# Reading a Mixed Surface: An Antibody Fv Against a Tautomerase-Like Domain

Let's start with the chemical problem. Our target is a 4-oxalocrotonate tautomerase-like domain-containing protein, and the site is mostly helical, with charged, aromatic and greasy residues side by side. A binder has to satisfy the charges without giving up close contact with the rest.

Every structure and every binding outcome here is a prediction computed from modelled complexes of binder and target; nothing has been measured.

The target sequence: MPLMFLHYTEGAFTKSALDSVAQRLMYDSEELEKIPATPFNLSTNWIYTHEYPTSAMYHSGRTGGGRHFITLEINVITGGYSATTKTEFIKRATDAIAEFGKLPEGEPRRVYVVMREVAEANWGFDGKTINLEELRGSTDESIKPL

The starting Fv, heavy chain (HC) and light chain (LC): VH: QVQLQESGPGLVKPSETLSLTCTVSGGAVGDVVYLWGWIRQPPGKGLEWIGSIIGKRITFYNPSLKSRVTISVDTSKNQFSLKMNSMTAADTAVYYCARGSALLGGGGGGGPLGAFAYWGQGTLVTVSS VL: QSALTQPPSVSGAPGQRVAISCTGSSANIGDDYYVHWYQQLPRTAPKLLIYGNNKRPSGVPDRFSGSQSGTSASLVITGLQPEDEADYFCQSLGDFFFNSVFGTGTKVTVL

Backbone model:
Amino acid sequence: MPLMFLHYTEGAFTKSALDSVAQRLMYDSEELEKIPATPFNLSTNWIYTHEYPTSAMYHSGRTGGGRHFITLEINVITGGYSATTKTEFIKRATDAIAEFGKLPEGEPRRVYVVMREVAEANWGFDGKTINLEELRGSTDESIKPL
Amino acid sequence: QVQLQESGPGLVKPSETLSLTCTVSGGAVGDVVYLWGWIRQPPGKGLEWIGSIIGKRITFYNPSLKSRVTISVDTSKNQFSLKMNSMTAADTAVYYCARGSALLGGGGGGGPLGAFAYWGQGTLVTVSS
Amino acid sequence: QSALTQPPSVSGAPGQRVAISCTGSSANIGDDYYVHWYQQLPRTAPKLLIYGNNKRPSGVPDRFSGSQSGTSASLVITGLQPEDEADYFCQSLGDFFFNSVFGTGTKVTVL
């Protein structure tokens, strides 16, 4: 059930690469959250993408850093991810972004992965707050996806 | 090159559990870019998809079989497995393991989403007393 | 379980054109769903022949082509050869993500 926002500068991804990285982020985040992979539960994983003109990206207070500045923001339910699981997701997400964005080798990857924990009471869907225990017990594969 | 090989018993008694393993060379079984599937074919009949797995936990099962099917992964051996409970004579078939792509872009996996580009040779499983 | 509907058999003389239909519903064949095709020679594993409606893997002759329109897909074989005598299966996603569904199968006979 993670909610993600992928920010990148123009030219960082081809359309095919963007599709692949978005799917990989969905699969990795769902696998690590350990909620049953029903059609409905998978359909609650959303990624919004935003492409920025290179002139809108500032690095050290200036523009012109090129197309390799990428930030993934991910909201997760408090208690859904352990410290170990967060470390693993950050690694997998960075690896996927670097691969499909063709980031330069031999230097630090210009990728932030920022994970936010959101308490159940602060996360609404369909006008109701969510419950992690209910989600982890939700095995009915007949519920239609969104 | 990618190679898949089914292994397991060729004969299973009615009501017992079938266990099959697919050993893979070429592609990490736990990598979420690949779709690992089981498909069966009763003698003289068509193909029936049993189920698939992405990564270690994302499973998809044929609704008509899901109550008695489990697909799992062993990343240390680069294998994925099928368990099917309560076998009957109707379950006699050739069982195939296969690799497909989990990605829309169809990188390296032999095509876009859900296409199975690599197949094992198949193993005949007969259910008989 | 829903199966995609295919004719049980089609036939043609060498050099002729044959077409195999694959009919589903909007839930499994449409704009957001890909249709794949497999060739199965006697006593062998299926081989991916067409993927993504109309793309050929390396090594598949260009006399094989695929298309999709509405809730139907089609495999066309032009210049039919004796080695094309096989069973052909379509496949698409089912009602849920990677829930695959295979067609009923079509036997192609070369006269």

Residues are numbered sequentially along each chain, not by an antibody scheme.

In the starting model, HC Asp31 forms a salt bridge with target Arg24, while HC Val32, Ile54 and Ile58 gather around target Tyr27. HC Lys56 and Arg57 make backbone hydrogen bonds to target Glu31. HC Phe60 covers target Leu42, and LC Phe96 sits between target Pro39 and Pro145. This design is our first incumbent.

## Trial 1: HC V33N + A102S

Two substitutions come together. HC Val33, in CDR-H1, rests against target Arg24. HC Ala102, in CDR-H3, touches target Tyr27 and hydrogen-bonds to it through its backbone.

Log: mut=V33N + A102S vs ref=the incumbent -> better, as predicted. The pair becomes the new incumbent.

Asn33 now hydrogen-bonds to Arg24, and Ser102 keeps both Tyr27 contacts. The Asp31 salt bridge disappears, while HC Leu103 reaches Arg24. A polar side chain probably suits the charged arginine better than valine does, though the pair was not split.

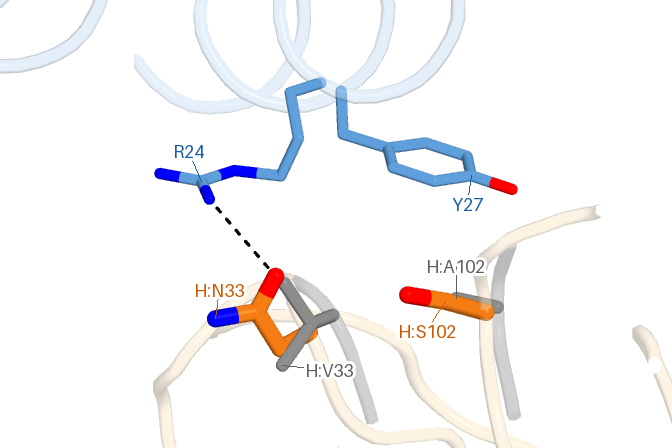
Close-up of HC V33N and A102S near target Arg24 and Tyr27, with old side chains gray, new ones orange and target residues blue. Only one of the repeated predictions is pictured each time, with dashes for its possible hydrogen bonds; the text counts only contacts that most of the models share.

## Trial 2: HC G55M + K56P + F60Y

All three substitutions fall in CDR-H2. Gly55 lies near target Glu31 with little real contact, Lys56 gives Glu31 a backbone hydrogen bond, and Phe60 covers target Leu42.

Together they may render the binder far less potent at binding the target, by prediction, than the incumbent, which stands.

The model finds no reliable pose, so there are no new contacts to read. Proline's rigid backbone may disturb a stretch that binds through its backbone, but the other two changes could be equally responsible.

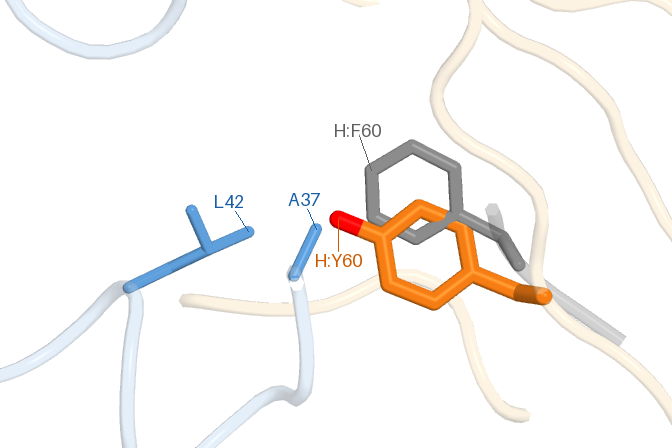
Close-up of HC F60Y with target Ala37 and Leu42.

## Trial 3: HC L103Y + L104Y + G105T

Now the tip of CDR-H3. Leu103 sits against target Arg24 and Phe100. Leu104 touches target Asp19 and makes a backbone hydrogen bond to Gln23. Gly105 only skims the helix near Ser16, Ser20 and Gln23.

Shown here is the binder carrying all three substitutions, which is predicted to underperform the incumbent. The incumbent stays.

Tyr103 gains a hydrogen bond to Arg24 and keeps Phe100, and Tyr104 retains the backbone bond to Gln23. On contacts alone this looks respectable, so they don't explain the loss; added bulk is one possible cause.

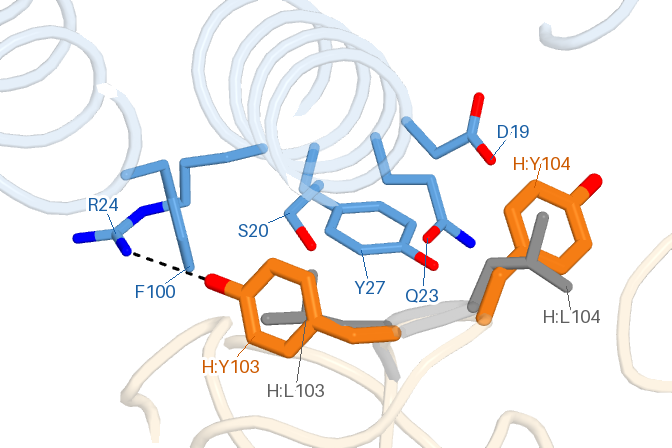
Close-up of HC L103Y and L104Y with target Asp19, Ser20, Gln23, Arg24, Tyr27 and Phe100.

## Trial 4: HC G55R

A single substitution this time. HC Gly55 sits beside target Glu31 and does little there itself. Arginine would bring a positive charge close to an acid, which is tempting on paper.

Log: mut=G55R vs ref=the incumbent -> far worse, as predicted. The incumbent is unchanged.

No dependable pose emerges. The likely reading is that a long side chain does not fit where glycine sits, whatever its charge.

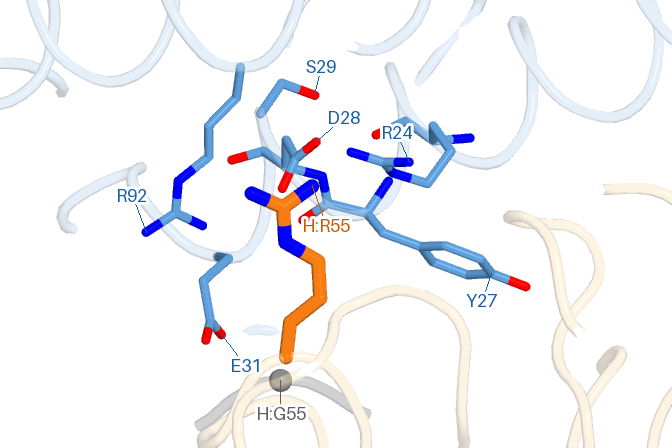
Close-up of HC G55R, laid onto the earlier design's pose, with target Arg24, Tyr27, Asp28, Ser29, Glu31 and Arg92.

## Trial 5: HC G30L + R57N, LC F96Q

These substitutions span both chains. HC Gly30 just grazes target Glu31. HC Arg57 holds Glu31 twice, once through its own backbone and once from its side chain to the target's backbone. LC Phe96 rests on target Pro145.

This trio may render the binder far less potent at binding the target than the incumbent, the prediction says. Nothing is carried forward.

Again the model offers no trustworthy pose. Asparagine is shorter than arginine and glutamine is more polar than phenylalanine, so both could cost contacts, but the trial cannot apportion the damage.

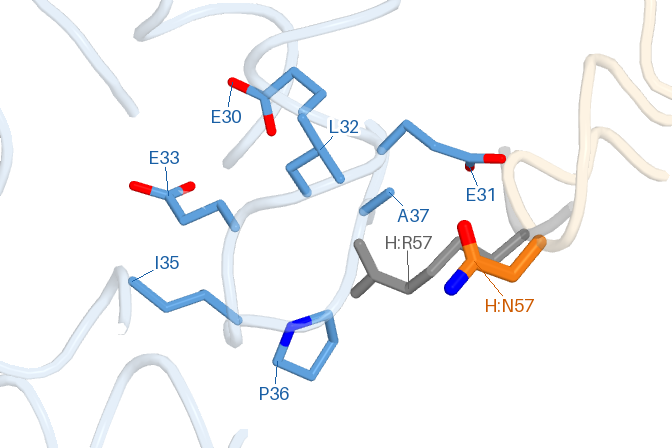
Close-up of HC R57N, laid onto the earlier design's pose, with target Glu30, Glu31, Leu32, Glu33, Ile35, Pro36 and Ala37.

## Trial 6: HC G105Y

Back to the CDR-H3 tip, with one substitution. Gly105 passes close to target Ser16, Ser20 and Gln23 without gripping any of them.

Shown here is the binder carrying G105Y, which is predicted to underperform the incumbent. The incumbent holds.

Tyr105 does find a partner, target Phe100. Aromatic against aromatic is usually welcome, yet it doesn't pay here; perhaps the bulk costs more than the contact returns.

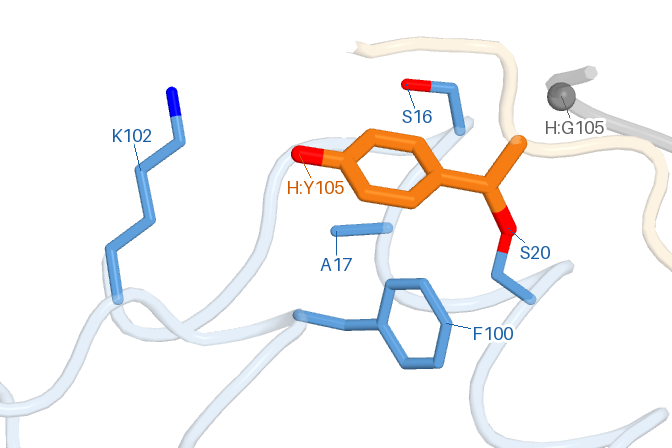
Close-up of HC G105Y with target Ser16, Ala17, Ser20, Phe100 and Lys102.

## Trial 7: HC I54Y

HC Ile54, in CDR-H2, lies against target Tyr27. The substitution puts a tyrosine opposite that tyrosine.

Log: mut=I54Y vs ref=the incumbent -> far worse, by prediction. The incumbent remains.

The model no longer settles on a confident arrangement. Tyrosine is larger than isoleucine and carries a hydroxyl, so the likely problem is fit against Tyr27.

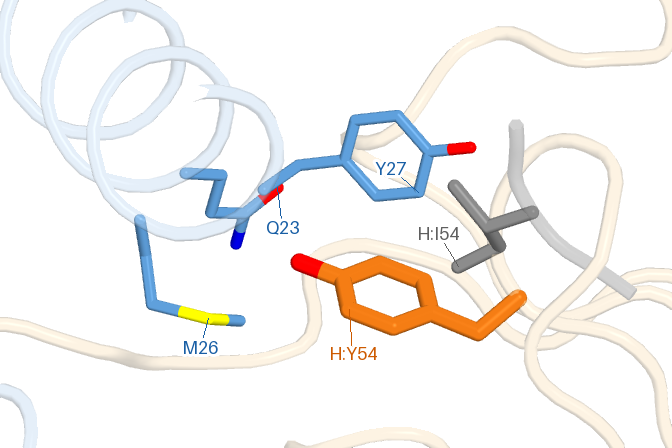
Close-up of HC I54Y with target Gln23, Met26 and Tyr27.

## Trial 8: HC L104G

HC Leu104 does two things: its side chain touches target Asp19, and its backbone hydrogen-bonds to target Gln23. Glycine removes the side chain altogether.

L104G may render the binder more potent at binding the target than the incumbent, according to the prediction. It becomes the new incumbent.

Gly104 keeps the backbone bond to Gln23. Elsewhere, HC Ile58 gains a backbone hydrogen bond to target Glu31, while HC Val32 lets go of Arg24. The inference is that the backbone does the useful work at 104, and a bulky side chain is a burden.

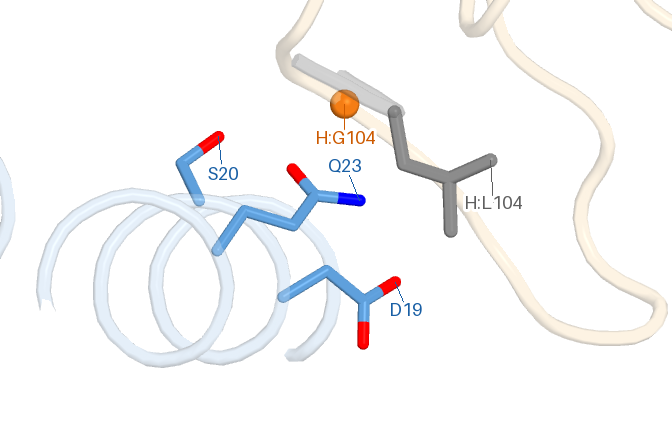
Close-up of HC L104G with target Asp19, Ser20 and Gln23.

## Trial 9: HC G106N + L113V, LC F98M

Three substitutions at lightly used positions. HC Gly106 comes near target Asp19, HC Leu113 brushes Gln23 and Tyr27, and LC Phe98 leans on Tyr27.

Shown here is the binder carrying all three, which is predicted to roughly match the incumbent. With no gain, the incumbent stays.

Met98 keeps only a faint touch on Tyr27, and the Ile58 backbone bond to Glu31 goes. In return, HC Leu103 reaches Tyr27 and LC Phe96 reaches target Leu42. These gains and losses may simply offset each other.

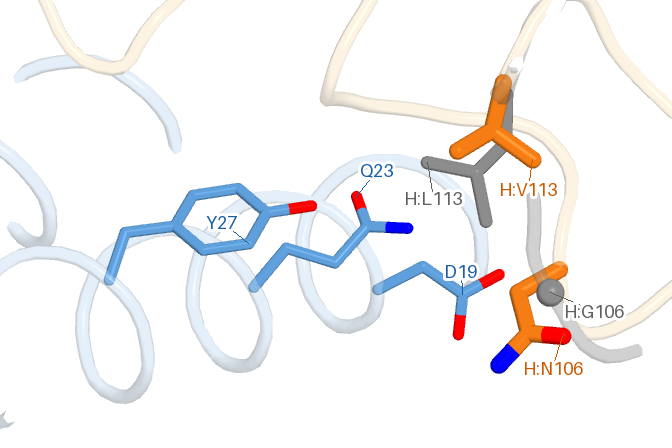
Close-up of HC G106N and L113V with target Asp19, Gln23 and Tyr27.

## Trial 10: HC G55Y

We return to HC Gly55, still beside target Glu31 and still contributing little direct contact. The substitution is tyrosine: large and aromatic, but uncharged.

Log: mut=G55Y vs ref=the incumbent -> far worse, as predicted. The incumbent is untouched.

There is no confident pose to interpret. Since arginine is also predicted to fail here alone, size looks like the common problem.

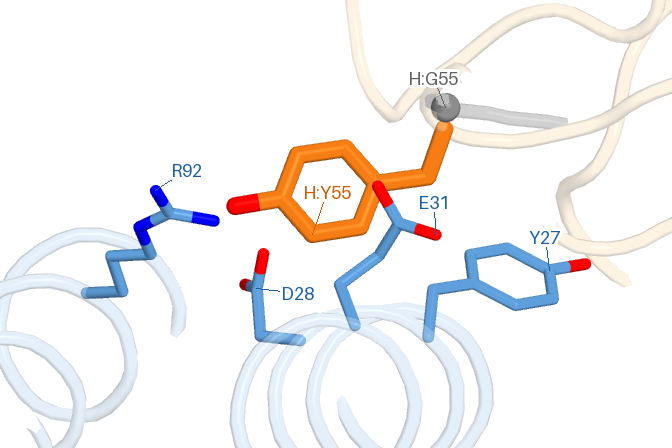
Close-up of HC G55Y, laid onto the earlier design's pose, with target Tyr27, Asp28, Glu31 and Arg92.

## Trial 11: HC N33F + I54T + L113R

HC Asn33 hydrogen-bonds to target Arg24, HC Ile54 rests on Tyr27, and HC Leu113 lightly brushes Gln23 and Tyr27. All three change at once.

The combination may render the binder far less potent at binding the target, by prediction, so the incumbent stands.

The modelled pose is unreliable. Phenylalanine cannot replace asparagine's side-chain hydrogen bond, and threonine is less greasy than isoleucine; either could hurt, and L113R is not cleared.

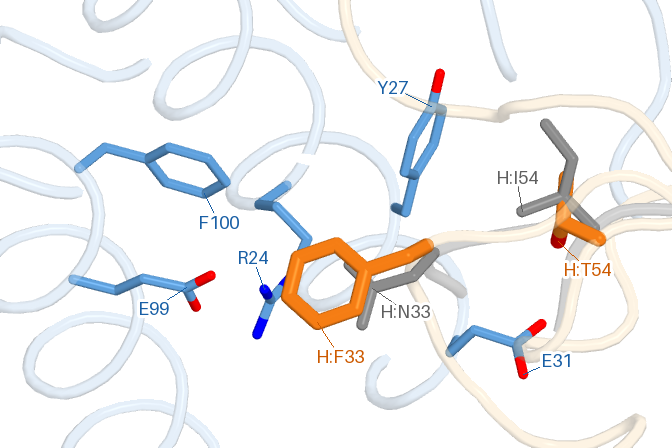
Close-up of HC N33F and I54T, laid onto the earlier design's pose, with target Arg24, Tyr27, Glu31, Glu99 and Phe100.

## Trial 12: HC G55S + F60V

A gentler substitution at 55, where glycine sits near target Glu31, joins one at HC Phe60, which covers target Leu42.

Shown here is the binder carrying G55S + F60V, which is predicted to underperform the incumbent by a large margin. The incumbent is kept.

Ser55 gains a hydrogen bond to Glu31, but the backbone bonds from HC Lys56 and Arg57 to that same residue vanish, and Val60 holds no steady contact. One new polar contact probably doesn't cover those losses.

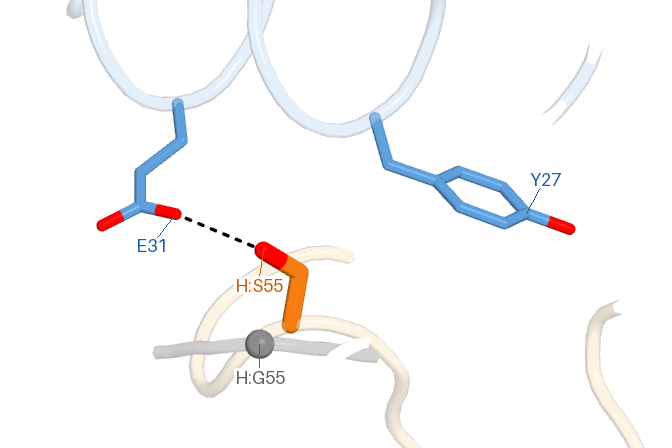
Close-up of HC G55S with target Tyr27 and Glu31.

## Trial 13: HC G104Q, LC F96V

HC Gly104 offers target Gln23 its backbone hydrogen bond. LC Phe96 rests on target Pro145. Both are substituted.

Log: mut=G104Q + F96V vs ref=the incumbent -> worse, by prediction. No change to the incumbent.

Gln104 keeps the backbone bond, but Val96 has no lasting partner. HC Arg57 also loses its side-chain bond to the Glu31 backbone, and Ile58 its own backbone bond to Glu31. Valine is smaller than phenylalanine and may not reach, though G104Q could share the blame.

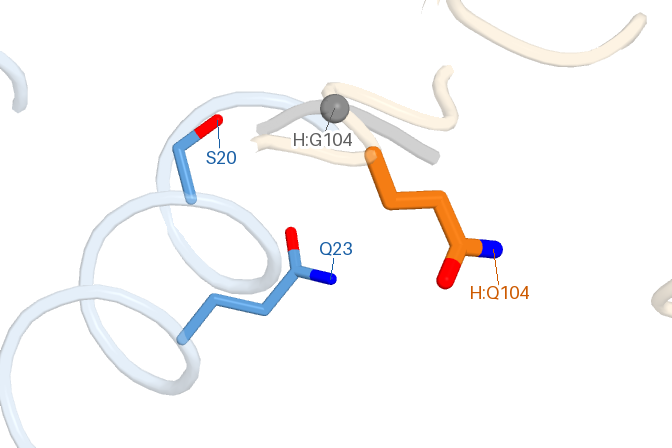
Close-up of HC G104Q with target Ser20 and Gln23.

## Trial 14: HC N33T + S102A, LC F97L

HC Asn33 hydrogen-bonds to target Arg24, and HC Ser102 contacts Tyr27 through side chain and backbone. LC Phe97 spreads over target Met26, Leu42 and Ser43.

These three may render the binder less potent at binding the target than the incumbent, the prediction suggests. The incumbent stays.

Thr33 touches Arg24 but loses the hydrogen bond, and Leu97 keeps only Leu42. Ala102 preserves both Tyr27 contacts. The smaller side chains at 33 and 97 plausibly cost contact, but their shares can't be separated.

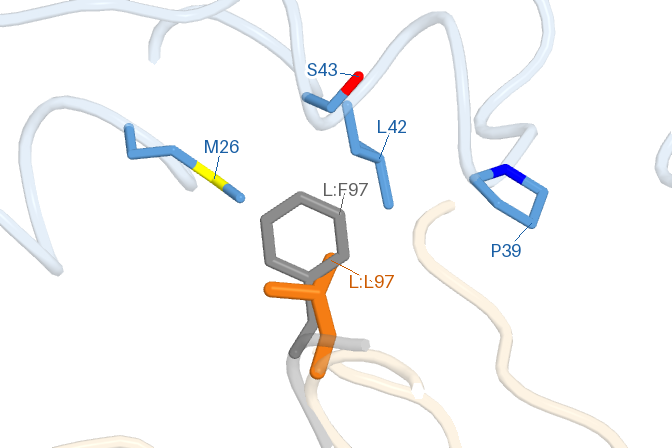
Close-up of LC F97L with target Met26, Pro39, Leu42 and Ser43.

## Trial 15: HC K56T + S102A, LC F98L

HC Lys56 holds target Glu31 by a backbone hydrogen bond. HC Ser102 and LC Phe98 both meet target Tyr27, the serine with a backbone bond as well.

Shown here is the binder carrying all three substitutions, which is predicted to outperform the incumbent. It becomes the new incumbent.

Thr56 keeps the backbone bond and adds a side-chain hydrogen bond to Glu31, which may be what helps. Ala102 keeps its contacts, Leu98 barely meets Tyr27, and HC Leu103 now reaches target Ser20 and Phe100. No single substitution can claim the gain.

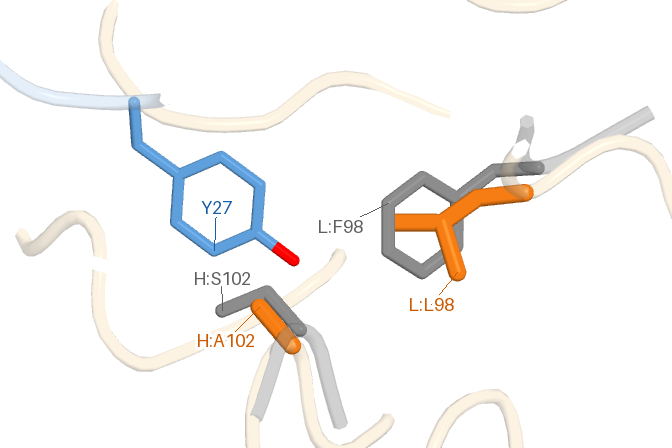
Close-up of HC S102A and LC F98L with target Tyr27.

## The Final Design

This incumbent is the overall best, predicted to be far better than the start. It differs by HC V33N, K56T and L104G, plus LC F98L; HC 102 is alanine again.

The final sequence: VH: QVQLQESGPGLVKPSETLSLTCTVSGGAVGDVNYLWGWIRQPPGKGLEWIGSIIGTRITFYNPSLKSRVTISVDTSKNQFSLKMNSMTAADTAVYYCARGSALGGGGGGGGPLGAFAYWGQGTLVTVSS VL: QSALTQPPSVSGAPGQRVAISCTGSSANIGDDYYVHWYQQLPRTAPKLLIYGNNKRPSGVPDRFSGSQSGTSASLVITGLQPEDEADYFCQSLGDFFLNSVFGTGTKVTVL

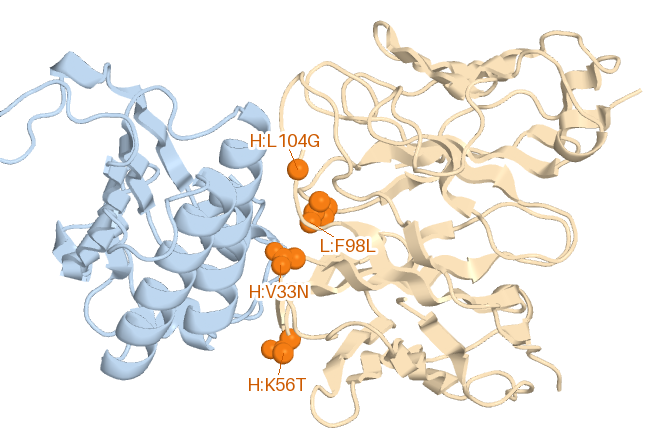
The whole final complex, target pale blue and binder pale orange, with the side chains that differ from the start as orange spheres.

## What This Target Wants from a Binder

The predictions favor a binder that answers each patch in kind. At HC 33, facing target Arg24, they favor asparagine and its hydrogen bond; valine, threonine and phenylalanine all appear on the losing side, though always in combinations. Around target Tyr27, HC Ile54 is worth keeping: tyrosine fails alone, and threonine fails in company. HC 102 accepts alanine or serine, since its backbone bond survives both.

Target Glu31 is held largely through CDR-H2 backbone, with threonine at HC 56 and arginine at HC 57 adding side-chain hydrogen bonds in the final model. HC 55 should stay glycine. Arginine and tyrosine each fail there alone, and methionine and serine fail alongside other changes.

In CDR-H3, HC 104 also favors glycine, whose backbone reaches target Gln23 without a side chain in the way. Avoid tyrosine at its neighbor, 105. Leucine at 103 is the safer choice beside Arg24 and Phe100, although tyrosine was only tried there in a group.

At the greasy edge formed by target Pro39, Leu42 and Pro145, phenylalanine at HC 60 and LC 96 looks valuable, with the caution that neither was tested alone. LC 98 seems more forgiving. The broad lesson is to match polarity where the target is charged, keep greasy contacts where it is greasy, and avoid adding bulk where the backbone already does the work.